# An antibody Fv against a Vibrio hydrogenase chaperone

A loop leucine, with a glutamate and an aspartate close on either side, marked the binding site on the target, a HypC/HybG/HupF family hydrogenase formation chaperone from Vibrio. All structures and binding effects described here were predicted by computation, not measured.

Target sequence: MCIGIPSQVVALGNGTARVRCLDSEREVSLLLMSDNVELGDYLLIQAGGFAVEVWPESDALATLALLTGSDNTENSNESISR

Starting Fv: VH: QVQLQHSGGGLEQPGGSLRISCAASGFISSSRRMSWVRQAPGKGLQWVSTIRIGSGTTHYADSVRGRFTVSRDTSKNMVYLQMNSLRVEDTALYYCVKYENLDSFWGQGTLVTVSS VL: DIQMTQSPATLSVSPGETVTLSCRASQSDHGEVAWYRHKAGQAPMILVSGADNRPSGAPARFSGSGYGTEFTLTITSLQSEDFAVYYCLQESPVSSTFGQGTKVEVK

The two are predicted to dock like this:
């Protein structure tokens, strides 16, 4: 379950997105979205596998850093690579 | 209708620097990603770089990493490509690309020529 | 780092024909590609996104198919504006890779 975990769009389909949530990927429905969705966006996922909004990107990144405990010596101006 | 206006471009010598820019106008939803794509004479399309507008996160093709810097000015809907340590192989028509859902929108490009 | 290989390099056909262009990815990540038509002197035009979706404004004669590593673009009933170079594109959040292009020319 990825409720409350920022999930990055790695592929777009017709009304769906494949998202990366931590170390796993899943398909989510965009049926409840009011905003456009783009490759690389971070989505807020609700129960039932529905995306409901796009996270502000800096907030998503900050949240992921806290959730993972990760400190890759990341600076705010550097590219993030997986 | 989305319109992408290029500016900058021109002739430089190898080792020189040049900055090109792209402004978005018209009806635009909140796009969160823009890219630079180039085409050298007689060659195909080549991705150069991408910037995430919100975070400022950037990504580069290996051929330009360390020499080119993409940046943005969100107040002006502008994206820039600073090109340093230019090489003859950087000669190309440079397009900026804006994305919305499954669509992409391309400018007409600006020519950068690097020659002695 | 995905490489995209297009075939054929050149295709000679007559107007009104139906053709299929191919694109192979070196890795089976996500499996979705875009297709572009590029006429000299014009900006590239997106025809297919997400392997099989047609963006608004793309003519209905263009259809995409595929997943994994193998992708195709089919053009039914070629029009005069379709004699151009075609590119496939694979994208991830961190990089993008174009194929080398397929030139479609009049026979």
């Amino acid at each position: 379950m990825c409720i409350g975990i920022p999930s990055q769009v790695v592929a777009l389909g017709n009304g769906t997105a494949r998202v990366r949530c931590l170390d796993s990927e899943r398909e989510v429905s965009l049926l409840l979205m009011s905003d456009n969705v783009e490759l690389g966006d971070y989505l807020l996922i609700q129960a039932g596998g529905f995306a409901v909004e796009v996270w502000p990107e800096s907030d998503a990144l900050a949240t992921l850093a806290l959730l993972t405990g990760s400190d890759n010596t990341e600076n705010s101006n550097e590219s993030i690579s997986r | 209708q989305v319109q992408l206006q290029h500016s900058g471009g021109g002739l430089e010598q190898p080792g020189g620097s040049l900055r090109i820019s792209c402004a978005a106008s018209g009806f635009i939803s909140s796009s969160r990603r823009m890219s630079w794509v180039r085409q050298a004479p007689g060659k195909g399309l080549q991705w150069v770089s991408t910037i995430r507008i919100g975070s400022g996160t950037t990504h580069y093709a290996d051929s330009v990493r360390g020499r080119f810097t993409v940046s943005r000015d969100t107040s002006k809907n502008m994206v820039y490509l600073q090109m340093n340590s230019l090489r003859v192989e950087d000669t190309a028509l440079y397009y900026c690309v804006k994305y919305e859902n499954l669509d992409s929108f391309w400018g007409q490009g600006t020519l950068v020529t690097v020659s002695s | 780092d995905i490489q995209m290989t297009q075939s054929p390099a050149t295709l000679s056909v007559s107007p009104g024909e139906t053709v299929t262009l191919s694109c192979r990815a070196s890795q089976s990540d996500h499996g979705e590609v875009a297709w572009y038509r590029h006429k000299a002197g014009q900006a590239p035009m997106i025809l297919v996104s997400g392997a099989d979706n047609r963006p608004s404004g793309a003519p209905a004669r263009f259809s995409g198919s595929g997943y994994g590593t193998e992708f195709t673009l089919t053009i039914t009933s070629l029009q005069s504006e379709d004699f151009a170079v075609y590119y496939c594109l694979q994208e991830s959040p961190v990089s993008s890779t174009f194929g080398q292009g397929t030139k479609v020319e009049v026979k």

Numbering runs sequentially along each chain, with binder residues labelled VH or VL. Each candidate was made from the running best, initially the starting Fv, and compared with it.

## 1. VH Asn101Phe

VH Asn101Phe, in CDR-H3, was predicted to be harmful. The asparagine had hydrogen-bonded to target Asn36 and the Val37 backbone. Phenylalanine's side chain cannot form such bonds, which may explain why the candidate could not be placed reliably.

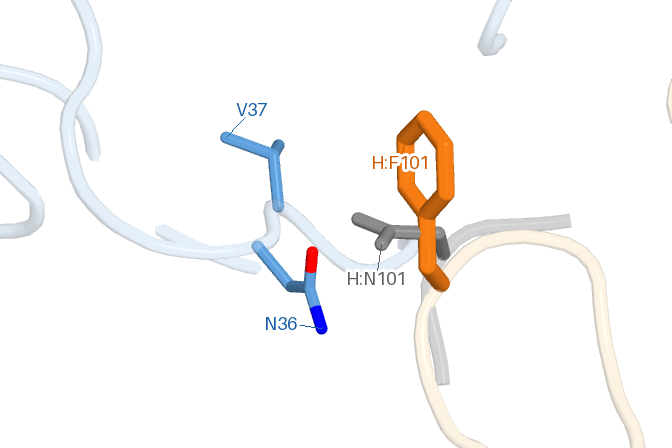
VH Asn101Phe near target Asn36 and Val37, with the old side chain gray, the new one orange and target residues blue. Throughout, dashed lines are the polar contacts of just the one model drawn; the text follows the consensus of the predictions, so the two can differ.

## 2. VH Arg52Ser

The CDR-H2 mutation VH Arg52Ser underperformed in silico. Arginine had formed salt bridges with target Asp41 and Glu57 and hydrogen bonds to the Leu39 and Gly40 backbone. Serine probably lacked the necessary reach and charge, and the binding mode became uncertain.

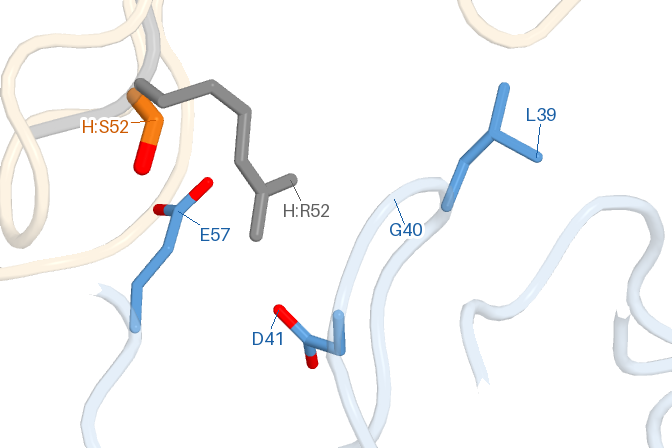
VH Arg52Ser laid onto the earlier pose, with target Leu39, Gly40, Asp41 and Glu57.

## 3. VH Ser30Glu

With VH Ser30Glu in CDR-H1, the Fv was predicted to bind worse. Serine had only grazed target Glu38. An added negative charge may have repelled that glutamate, although no dependable complex emerged to show this.

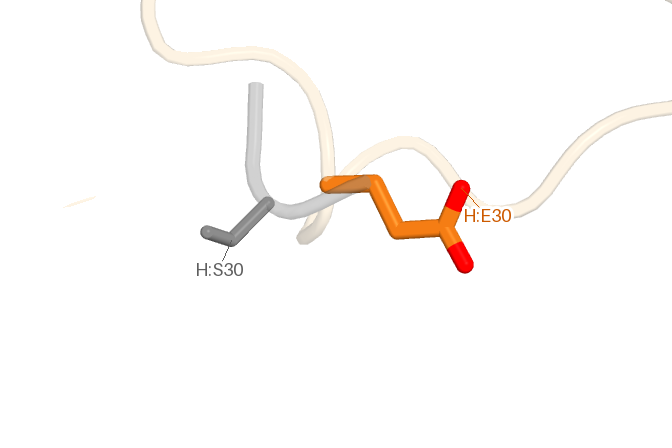
VH Ser30Glu, with no target residue close enough to draw.

## 4. VH Asn101Gly

VH Asn101Gly underperformed in silico. Glycine removed the amide that had bonded to target Asn36 and Val37, leaving the placement unsettled. Since both large and tiny replacements fared worse, lost hydrogen bonding seemed a likelier cause than crowding.

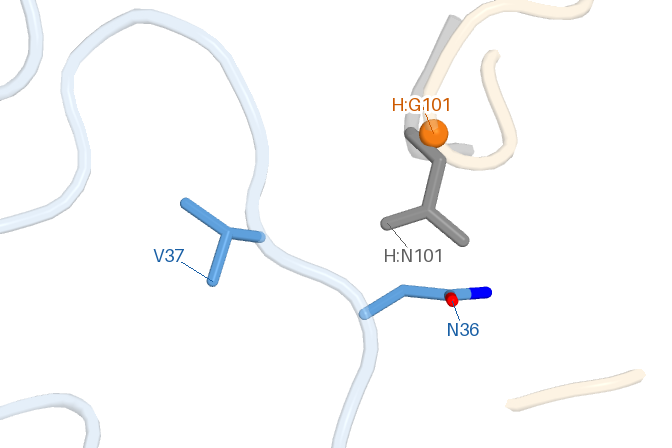
VH Asn101Gly beside target Asn36 and Val37.

## 5. VL Pro93Gln

In CDR-L3, VL Pro93Gln was predicted to be harmful. Proline had rested against target Gln8, Val10 and Gly40, whereas glutamine gave no trustworthy arrangement. The compact ring may have both fitted this surface and stiffened its own loop.

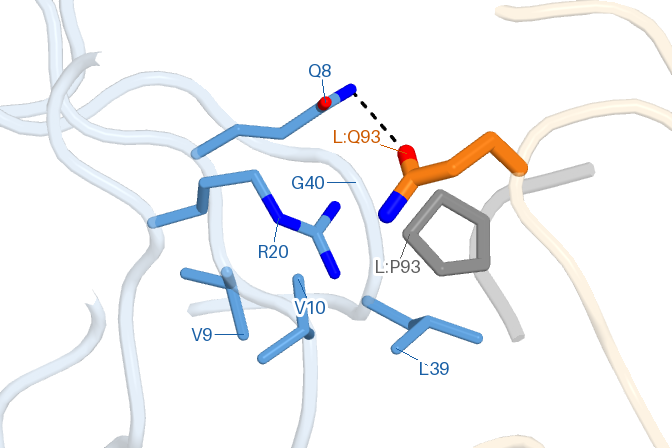
VL Pro93Gln with target residues including Gln8, Val10, Leu39 and Gly40.

## 6. VL Glu32Leu

VL Glu32Leu, in CDR-L1, was predicted to be harmless but no improvement, and was not kept. Glutamate had brushed target Ala11 and Leu12, while leucine lay against target Gln8, Val10 and Leu39 in a different binding orientation. The new nonpolar contact apparently brought no net advantage.

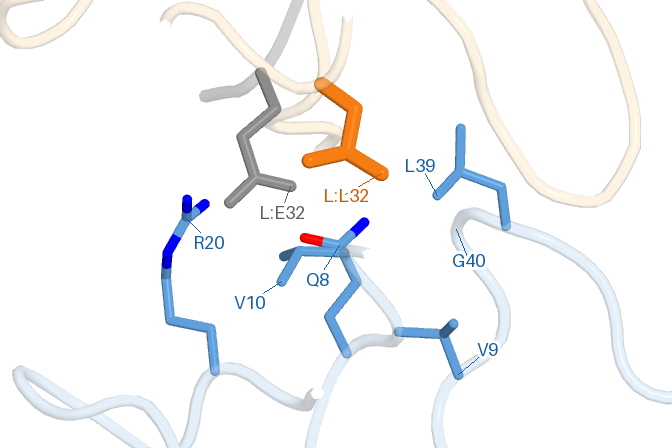
VL Glu32Leu near target Gln8, Val10 and Leu39, with the old binder laid onto the new pose.

## 7. VH Ser31Gln

The candidate carrying VH Ser31Gln in CDR-H1 was predicted to bind worse. Serine had hydrogen-bonded to target Glu38. The longer glutamine may have been hard to accommodate, but its position was too uncertain to tell.

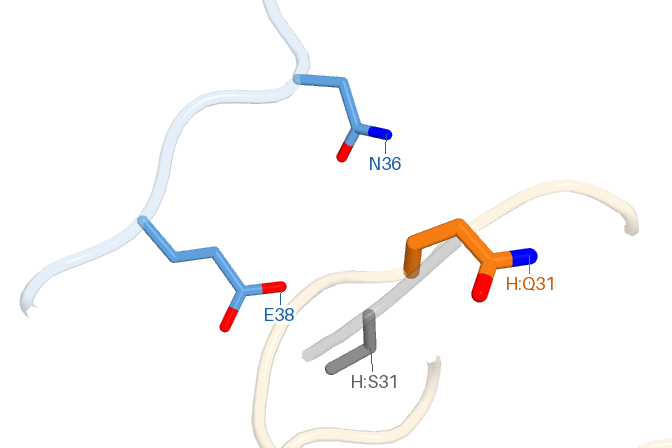
VH Ser31Gln near target Asn36 and Glu38.

## 8. VH Arg52Tyr

VH Arg52Tyr underperformed in silico. Tyrosine could not replace the salt bridges to target Asp41 and Glu57, and no clear binding mode emerged. Together with the serine result, this suggested that neither bulk nor a hydroxyl could stand in for arginine's charged tip.

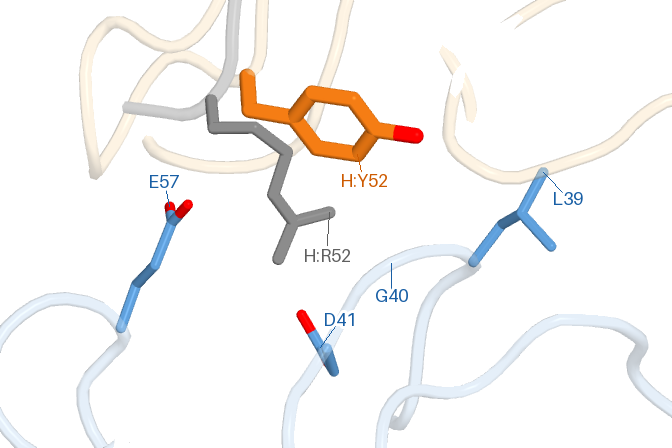
VH Arg52Tyr with target Leu39, Gly40, Asp41 and Glu57.

## 9. VL Glu32Gln

VL Glu32Gln outperformed the starting Fv in silico by a wide margin and became the running best. Where glutamate had made only glancing contact, glutamine hydrogen-bonded to the backbone of target Leu12 and leaned against Leu39.

Glutamine is similar in size to glutamate, but neutral and able to donate hydrogen bonds. Leucine had also removed the charge, without benefit, so the amide's backbone bond was the more plausible source of the gain.

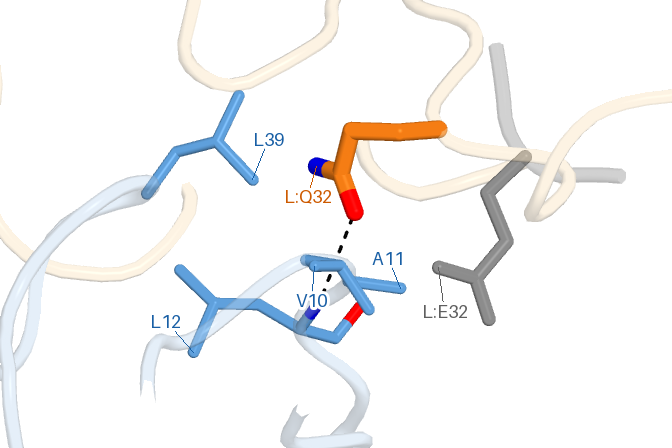
VL Glu32Gln with target Val10, Ala11, Leu12 and Leu39.

## 10. VH Asn101Ala

VH Asn101Ala was predicted to be harmful to the new running best. Alanine still touched target Asn36 but lost the hydrogen bonds to Asn36 and Val37, including one between backbones. Added contact between VH Arg32 and target Glu38 did not compensate, again pointing to the asparagine's amide.

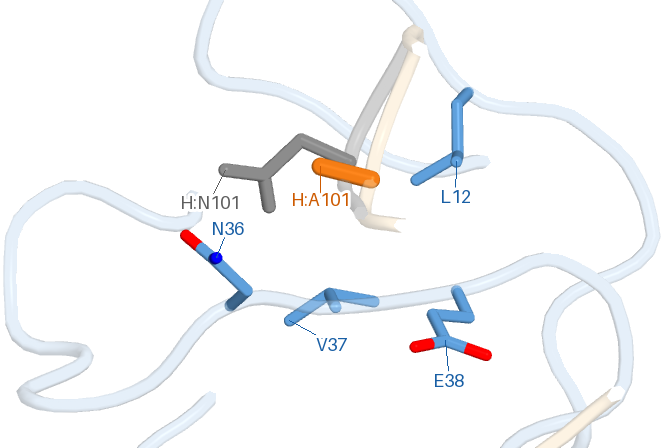
VH Asn101Ala among target Leu12, Asn36, Val37 and Glu38.

## 11. VH Tyr99Leu

The CDR-H3 mutation VH Tyr99Leu underperformed in silico. Tyrosine had skimmed target Glu38, and leucine made no lasting contact. VH Arg32 traded packing against target Asp41 for Glu38, while VH Asn101 lost its hold on target Asn36. The aromatic ring may therefore have helped position its neighbours.

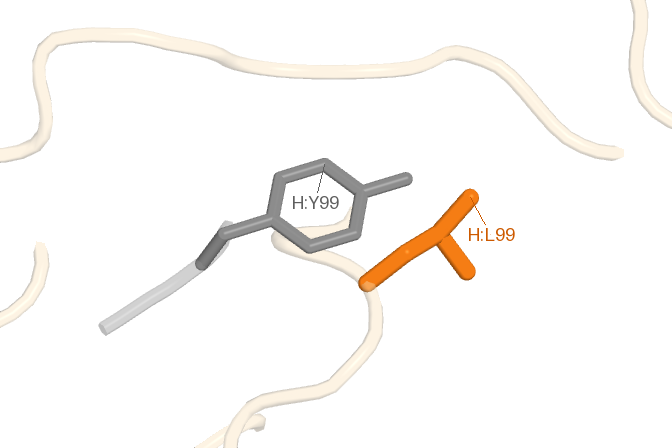
VH Tyr99Leu, with the old binder laid onto the new pose and no target residue near enough to draw.

## 12. VH Leu102Ile

With VH Leu102Ile in CDR-H3, predicted binding was about unchanged, and leucine stayed. Both isomers sat against target Leu12, suggesting that this hydrophobic contact tolerated different branching.

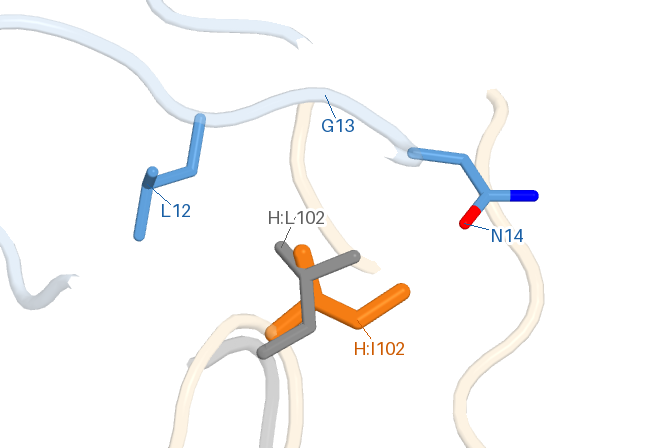
VH Leu102Ile beside target Leu12, Gly13 and Asn14.

## 13. VH Ser31Val

VH Ser31Val was predicted to be harmless, without a gain, and was not retained. Serine by now touched target Glu38 only lightly, and valine made no persistent contact. A backbone hydrogen bond to that glutamate passed from VH Arg33 to VH Asn101, which released target Val37, while VH Arg32 gained contact with target Glu38. These exchanges may have roughly cancelled.

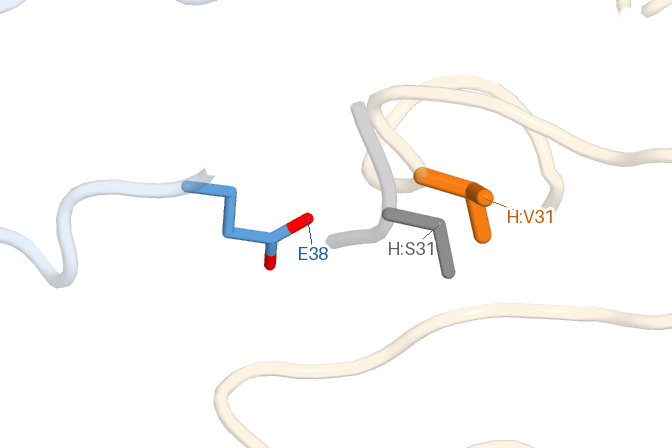
VH Ser31Val near target Glu38.

## 14. VH Glu100Asp

VH Glu100Asp, in CDR-H3, was predicted to be helpful and joined VL Glu32Gln in the running best. Glutamate had hydrogen-bonded to target Asn36 in the starting Fv but scarcely met it after the VL mutation. Aspartate restored the bond, perhaps because its shorter side chain held the same charge in a better position.

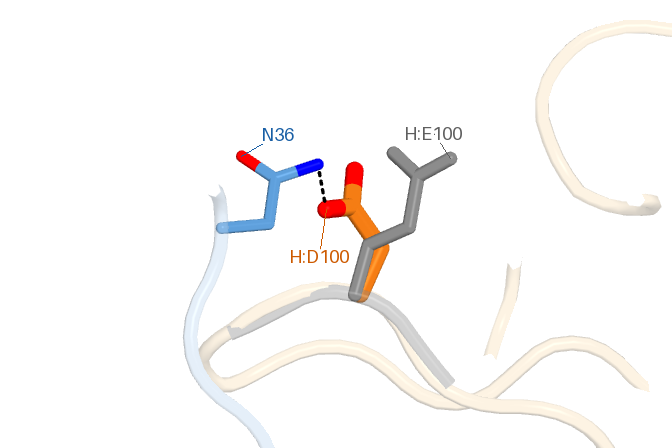
VH Glu100Asp beside target Asn36.

## 15. VL Glu91Ala

The candidate with VL Glu91Ala in CDR-L3 was predicted to bind far worse. Glutamate had pressed against target Leu39, and with alanine the complex was poorly defined. Lost packing may have contributed, but that contact alone did not explain so large a drop.

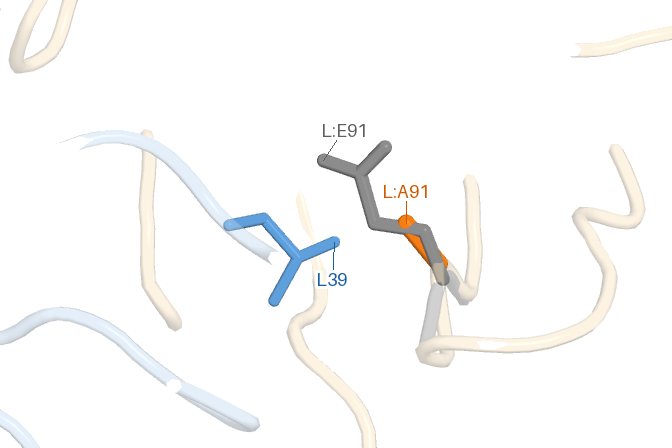
VL Glu91Ala laid onto the earlier pose, with target Leu39.

## 16. VH Ser55His

In CDR-H2, VH Ser55His roughly matched the running best in silico and was not adopted. Serine had hydrogen-bonded to target Glu57. Histidine bonded instead to target Ser58 and contacted Glu57, Leu61 and Ile80. New hydrogen bonds also linked VH Thr57 to target Glu57 and the VL Gly31 backbone to target Arg18. Why this broader contact brought no gain was unclear.

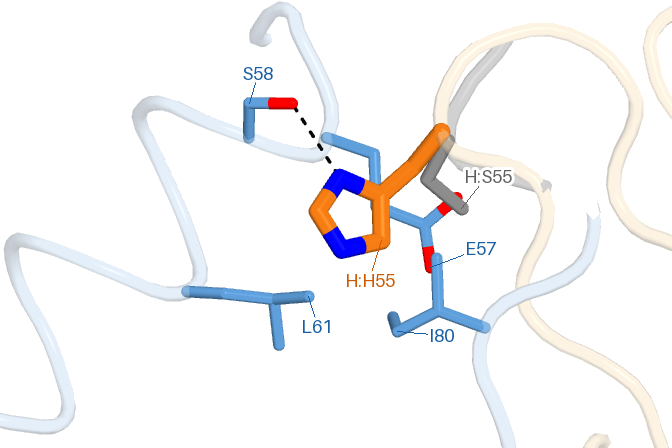
VH Ser55His near target Glu57, Ser58, Leu61 and Ile80, with the old binder laid onto the new pose.

## The final design and the target's preferences

The best design overall carried VL Glu32Gln and VH Glu100Asp. It was predicted to bind far better than the starting Fv, with moderate confidence in the modelled interface.

Final Fv: VH: QVQLQHSGGGLEQPGGSLRISCAASGFISSSRRMSWVRQAPGKGLQWVSTIRIGSGTTHYADSVRGRFTVSRDTSKNMVYLQMNSLRVEDTALYYCVKYDNLDSFWGQGTLVTVSS VL: DIQMTQSPATLSVSPGETVTLSCRASQSDHGQVAWYRHKAGQAPMILVSGADNRPSGAPARFSGSGYGTEFTLTITSLQSEDFAVYYCLQESPVSSTFGQGTKVEVK

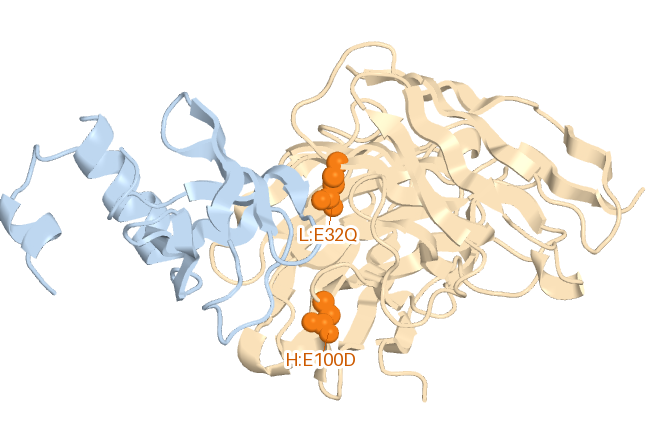
The final complex, with the target pale blue, the binder pale orange and the side chains of VL Glu32Gln and VH Glu100Asp as orange spheres.

In VH, the predictions favored specific polar partners: Arg52 for target Asp41 and Glu57, Asp100 for target Asn36, and the Asn101 amide for target Asn36 and Val37. VH Arg32 and Arg33 also engaged the stretch around target Glu38, although neither was varied. Tyrosine was preferred over leucine at VH 99, while either leucine or isoleucine at VH 102 covered target Leu12.

In VL, they favored a neutral amide at position 32 to meet the target Leu12 backbone, with Glu91 and Pro93 retained against target Leu39. They argued against replacing VH Arg52 or Asn101, trimming VL Glu91 to alanine, or introducing glutamate at VH 30 or glutamine at VH 31 or VL 93. At this site, the predicted gains came from conservative mutations that added a hydrogen bond, and broader contact alone was not enough.